User: The target is a PH domain-containing protein from Eubacteriales, possibly just one domain of it: MTKRERDNWIVNIENTAAVIESQLGAAVVEAVFRRYGAHGTGDLRSSDLPDIFSELYAIEADLN

The starting binder is this antibody Fv: VH: EVQLQQSGPELVKPGASVKMSCKASGYTFDYGFVNWVKQSHGKSLEWIGRINPNNGNVFYNQKFKGKATLTVDKSSRTAHMELRSLTSADSALYFCVRHLKKGGVSRRYWGQGTTVTVSS VL: DILLTQSPAILSVSPGERVSFSCRASQSVSKLLHWYQQRTNGSPRLVIKYASLLNSGIPSRFSGSGSGTDFTLSINSVESEDIADYYCQQSYDLPSTFGGGTKLEIK

Predicted starting complex, target first:
């Protein structure tokens, strides 16, 4: 994964997580990150980025 | 119209394998996991696992490791579940479940279910 | 695995009555608790998502409440079309789990 590809995944993850956090609270987002051994986007493995995005996408989709 | 269509009922003998399909159509966006759920004769629902259709990564419920295999054919927009070494305990209704987006609207969709009957 | 315990197993009420369904989790699931309706020969239908959010197309007589371990689905005036089995599901931890269900009957 290139640096540009990783940065794009991170932006999308952060934007999606922010929407979820504002509506459901930080605990929901923290639970998702914890499944990947992470506390934030900075300690996510590049190989996990598509899967964590798919999780966050599903939650955001349910909100609106 | 978004649809999540599953393959038809299966009548099989013990020890055989079965492979069922789940095809999504009518959607414009595909980032959601495909989840699989077992329902035994009107009993409680059991989550089998999920597959990411974009990379093929699977998470299995430990109860179903070695029993179920999840795959995706992205070109045909079809997810598959194979159940191996069938016993009467595997007789059940099997659902696929996923979020699908069309026109900016996303919803949680359930297939109609695939019935598997294992008989001697 | 997070165990979800639904009670009672069967609710039997008259049309127009208020009914409540209970779901208790063995550990906190935050708000990641969803309620499904399943009519005879049907697929599960999402009714309430994230403890209290009404799913699109679901009548306003349905509501949900709770956070953490104790959750309630309510129908404020039961109608005959509400005859079904009702299940809770948590999506907080993997594997995702479902409750054993509560059957709603109309007297």

Where does it sit?

Expert: On a helical surface. The heavy chain covers target D51, S54, E55 and Y57, the light chain lies over target L24, V28, A31, R34 and R35, and both reach target D62. Numbering is sequential along each chain. All structures and binding effects here are computed, not measured.

User: What does heavy-chain R50K do?

Expert: It is predicted to strengthen binding, and becomes the reference, the best design so far. In CDR-H2, lysine keeps arginine's salt bridge to target E55 and remains near the like-charged R35, but drops the hydrogen bond to Y36. Heavy-chain F59 now packs against target Y36 and D51, so the slimmer side chain may make room for that ring.

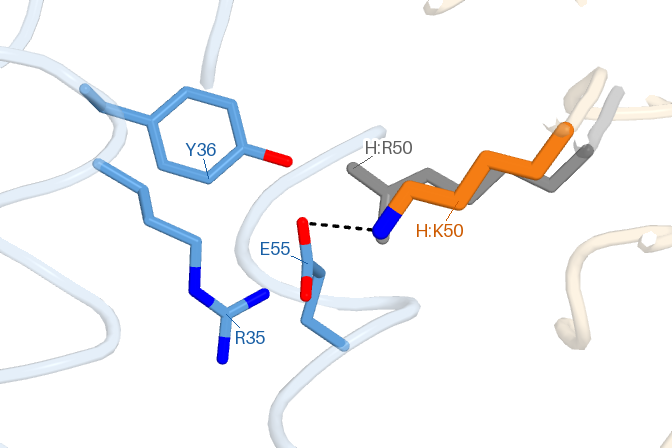
Heavy-chain R50K beside target R35, Y36 and E55, with the old side chain gray, the new one orange and the target blue. Throughout, dashed lines are the polar contacts of just the one model drawn; some don't hold up in repeat predictions, and the text doesn't count them.

User: And light-chain Y92G?

Expert: Predicted affinity holds about level, so the reference stands. This CDR-L3 tyrosine packs on target A31 and R34 and hydrogen-bonds to R34 and R35, whereas glycine only grazes A31 and R35. Those contacts seem to contribute little overall.

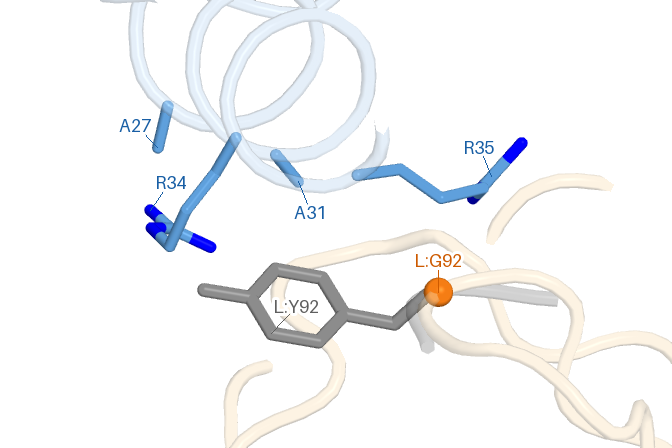
Light-chain Y92G with target A31, R34 and R35.

User: What about heavy-chain V105I + light-chain S91T?

Expert: Predicted binding is essentially unchanged, and neither is kept. Heavy-chain 105 has no steady target contact either way. Light-chain 91 bonds to target R35 through its backbone, which threonine does just as well.

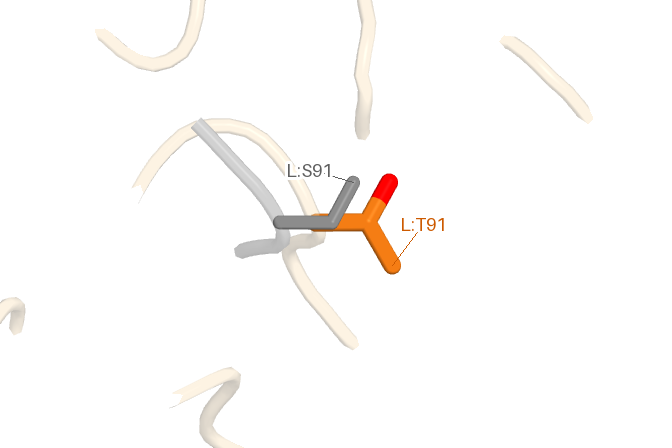
Light-chain S91T, with no target residue near enough to draw.

User: How does light-chain Y50R fare?

Expert: Predicted affinity stays about the same, as does the reference. The CDR-L2 tyrosine packs on target L24, I59 and D62 and hydrogen-bonds to D62. Arginine leaves I59 but reaches L63, bonding to the backbone of D62 and L63. Contacts elsewhere come and go, suggesting an even trade.

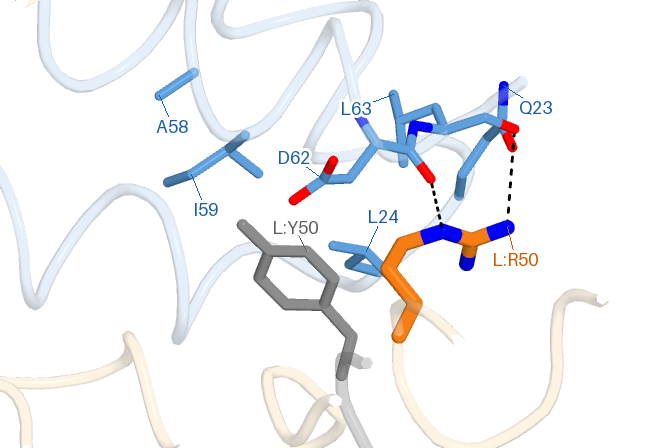
Light-chain Y50R among target L24, I59, D62 and L63.

User: Heavy-chain S106Q + light-chain L32Y?

Expert: Predicted affinity falls sharply, and the pair is dropped. Both larger residues touch more: the glutamine adds target Y57 to A61, and the tyrosine extends from target V28 to A31 and I59. But light-chain Y50 loses its hydrogen bond to target D62. Crowding is plausible, though either edit could be responsible.

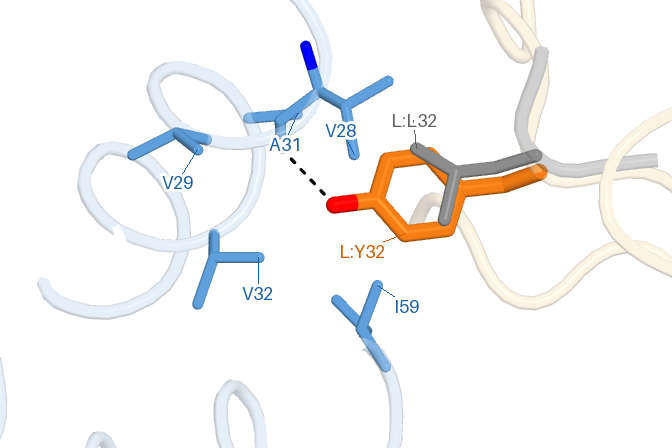
Light-chain L32Y against target V28, A31 and I59.

User: What happens with heavy-chain F29L + N54Y?

Expert: The pair is predicted to strengthen binding and joins R50K in the reference. Leucine gives up most of the packing on target Y57, and light-chain S91 loses its bond to target R35. However, where the CDR-H2 asparagine had no steady contact, tyrosine packs on target W9 and P50. Covering those nonpolar rings is the likely gain, although the edits are not separated.

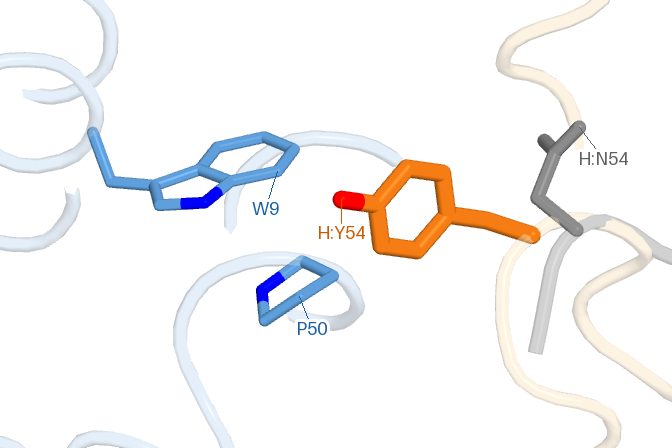
Heavy-chain N54Y with target W9 and P50.

User: And heavy-chain N52Y + H99K?

Expert: They are predicted to weaken binding greatly and are discarded. In the reference, heavy-chain N52 hydrogen-bonds to target P50, D51 and S54, while heavy-chain H99 packs on target A58 and bonds to D62. The edited antibody cannot be placed reliably, so its contacts offer no explanation.

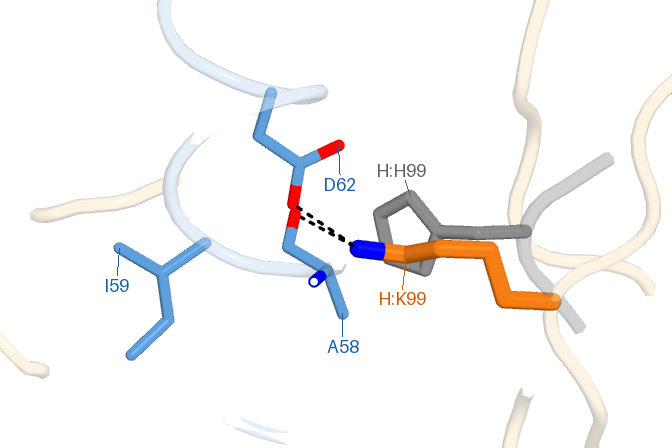
Heavy-chain H99K with target A58, I59 and D62.

User: What of heavy-chain N55D + light-chain D93L?

Expert: Predicted affinity falls, leaving the reference in place. Heavy-chain N55 hydrogen-bonds to target D51, and aspartate puts a negative charge beside that acid instead. Repulsion seems the likelier cause, since light-chain 93 loses only a faint touch on target R35.

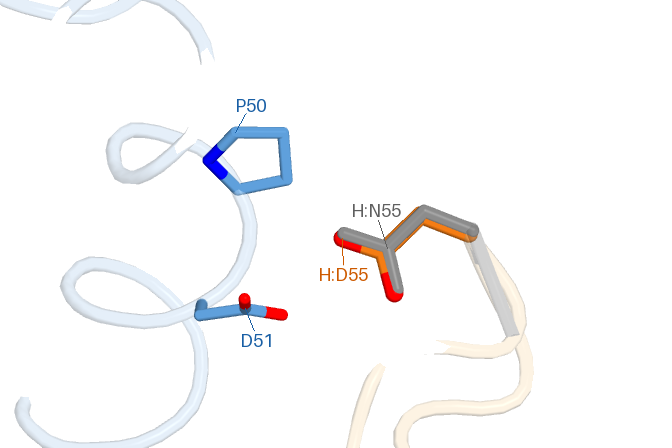
Heavy-chain N55D beside target P50 and D51.

User: Heavy-chain F33L + N52G?

Expert: This design is predicted to weaken binding and is set aside. The CDR-H1 phenylalanine spans target D51, S54 and E55, but leucine reaches only E55. Glycine loses the asparagine's hydrogen bonds, and heavy-chain Y54 leaves target W9. New backbone bonds nearby apparently fail to compensate.

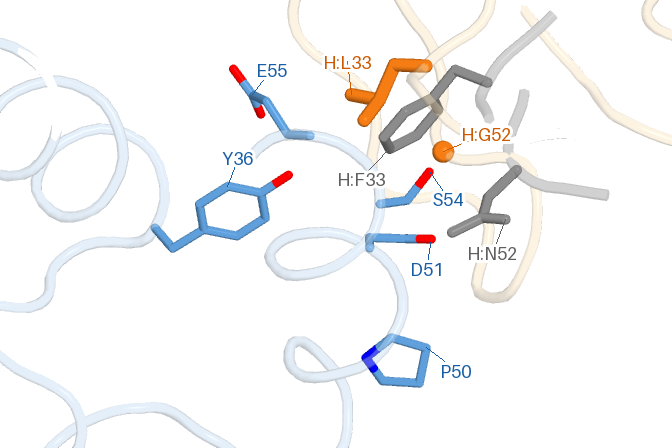
Heavy-chain F33L + N52G with target P50, D51, S54 and E55.

User: How about heavy-chain F33N + H99K?

Expert: Predicted affinity falls a long way, so neither carries forward. Lysine forms a salt bridge with target D62, but the small asparagine hardly reaches S54 and E55. Heavy-chain Y54 also comes off target W9 and P50. Losing the ring at heavy-chain 33 may unsettle its neighbors, though H99K, present in two steep declines, could share the blame.

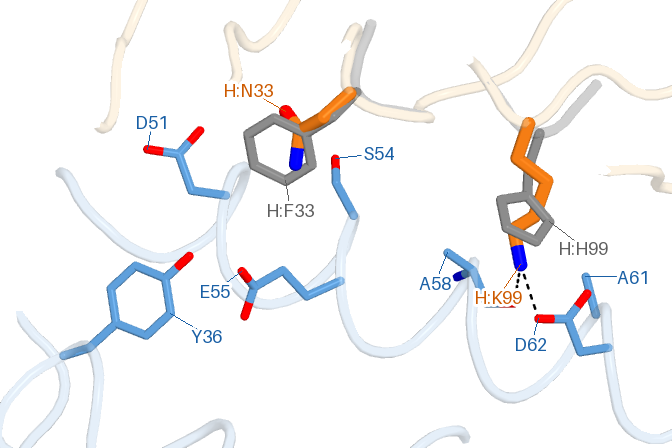
Heavy-chain F33N + H99K with target S54, E55, A58 and D62.

User: And heavy-chain F33L + K50R?

Expert: A large fall in predicted affinity rules this pair out. Leucine packs only on target S54. Arginine recovers its bond to target Y36, while heavy-chain F59 loses Y36 and D51. Two aromatic contacts thus shrink together, which probably explains the size of the drop.

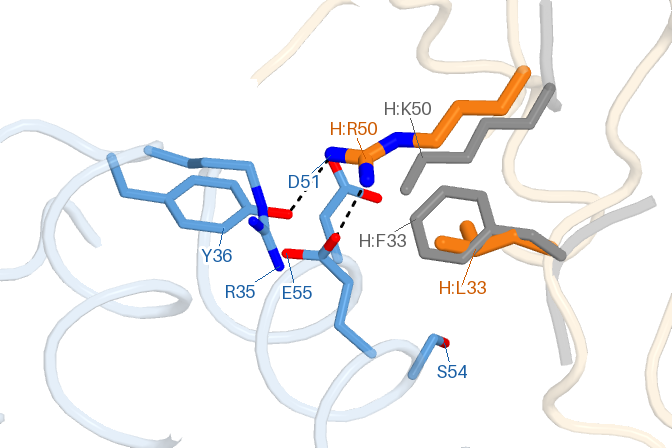
Heavy-chain F33L + K50R near target Y36, D51, S54 and E55.

User: What do light-chain K31Y + K49Y do?

Expert: They are predicted to weaken binding markedly and are not kept. Light-chain 31 stays marginal near target L24, and the framework tyrosine at 49 keeps lysine's contacts with target D62. Yet heavy-chain H99 loses its hold on D62. That, with less positive charge near the acid, may be the cost.

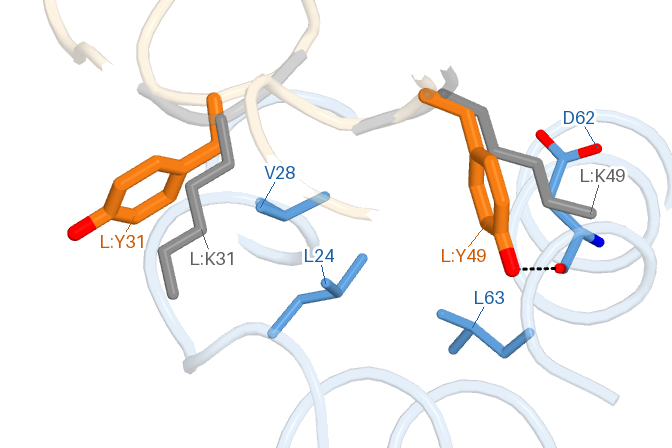
Light-chain K31Y + K49Y with target L24, V28, D62 and L63.

User: Heavy-chain L29F + K50R?

Expert: Predicted affinity falls, and the reference holds. Phenylalanine regains its packing on target Y57, but with arginine at 50, heavy-chain F59 again loses target Y36 and D51. This fits the earlier preference for lysine.

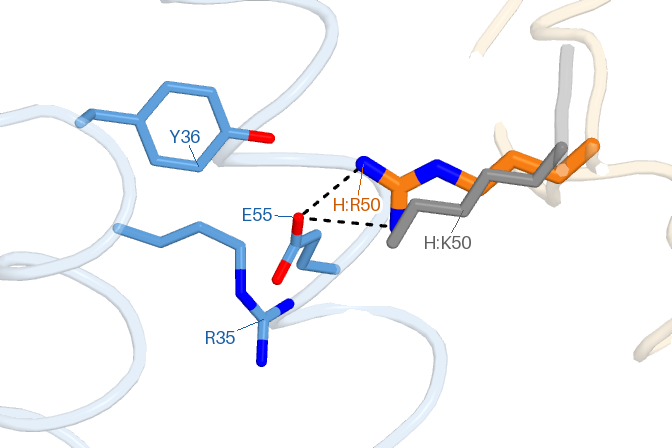
Heavy-chain K50R with target R35, Y36 and E55.

User: What about heavy-chain N57H + H99R?

Expert: Predicted affinity rises, and both enter the reference. Histidine at 57 keeps the hydrogen bond to target D51 and adds packing. In CDR-H3, arginine turns the hydrogen bond with target D62 into a salt bridge, bonds to the A58 backbone and packs on Y57. Heavy-chain D30 also engages target Y57, though two bonds to S54 go. Either edit may drive the gain; lysine at 99 also bridged to D62, so that bridge guarantees nothing.

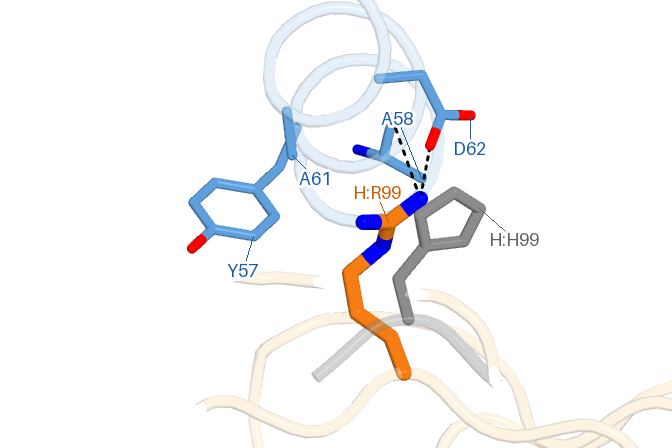
Heavy-chain H99R with target Y57, A58 and D62.

User: And heavy-chain R108T + light-chain Y92E?

Expert: Predicted binding hardly moves, so the reference remains. Threonine forfeits a salt bridge to target D62, while glutamate replaces tyrosine's hydrogen bond to target R34 with a salt bridge. The changes may cancel, or both may be minor.

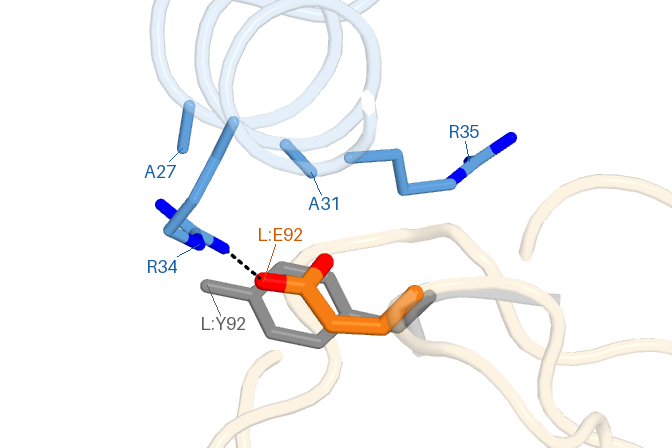
Light-chain Y92E beside target A31, R34 and R35.

User: How do heavy-chain F33L + light-chain Y92W fare?

Expert: They are predicted to weaken binding and are left out. Tryptophan spreads over target A27, V28 and A31 but loses the bond to R34. Leucine again packs only on target S54, and is the stronger suspect given how tolerant light-chain 92 has been.

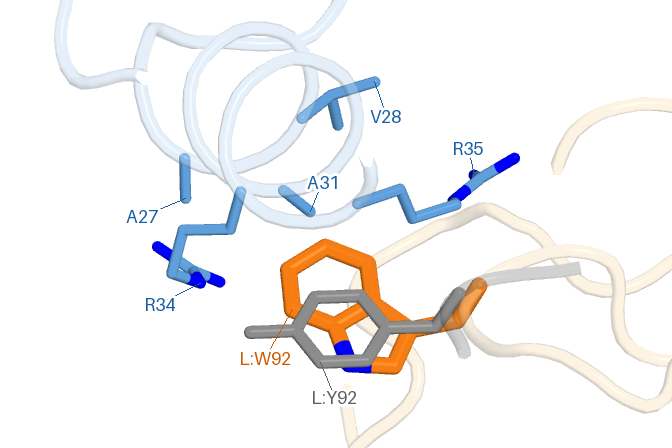
Light-chain Y92W with target A27, V28, A31 and R34.

User: Heavy-chain K101F + light-chain Y92D?

Expert: Predicted affinity is about even, and neither is adopted. Heavy-chain 101 goes from brushing target Y57 to no steady contact. Aspartate forms a salt bridge with target R34 but leaves A31, and heavy-chain D30 releases target Y57. Again, an acid facing R34 brings no evident net gain.

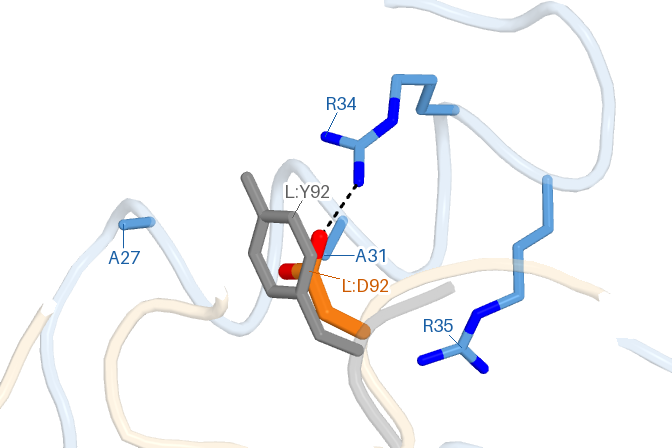
Light-chain Y92D near target A31, R34 and R35.

User: Which design is best overall?

Expert: The one with heavy-chain F29L + R50K + N54Y + N57H + H99R. It has a confidently modelled interface and is predicted to bind far more strongly than the start: VH: EVQLQQSGPELVKPGASVKMSCKASGYTLDYGFVNWVKQSHGKSLEWIGKINPYNGHVFYNQKFKGKATLTVDKSSRTAHMELRSLTSADSALYFCVRRLKKGGVSRRYWGQGTTVTVSS VL: DILLTQSPAILSVSPGERVSFSCRASQSVSKLLHWYQQRTNGSPRLVIKYASLLNSGIPSRFSGSGSGTDFTLSINSVESEDIADYYCQQSYDLPSTFGGGTKLEIK

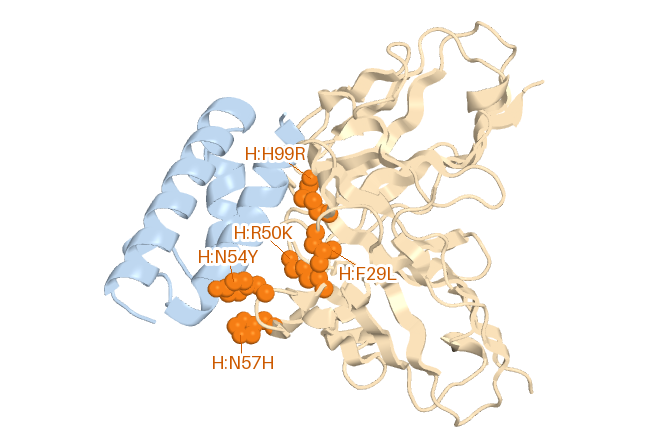
The whole final complex, target pale blue and binder pale orange, with side chains that differ from the start as orange spheres.

User: What does this target want from a binder?

Expert: The predictions favor aromatic packing and polar partners around its acids. Heavy-chain F33 covers target D51, S54 and E55, and every design replacing it fares worse, though always with a second edit. Lysine at heavy-chain 50 pairs with target E55 while letting heavy-chain F59 pack. Hydrogen-bonding side chains at heavy-chain 52, 55 and 57 suit target D51, and tyrosine at heavy-chain 54 suits target W9 and P50. Target D62 appears best served by heavy-chain R99 with light-chain K49 and Y50, while light-chain 92 is forgiving.

The predictions argue against shrinking heavy-chain 33, restoring arginine at heavy-chain 50, or placing an acid beside target D51. Lysine at heavy-chain 99 and tyrosine at light-chain 32 or 49 also warrant caution, though each appears only in paired edits.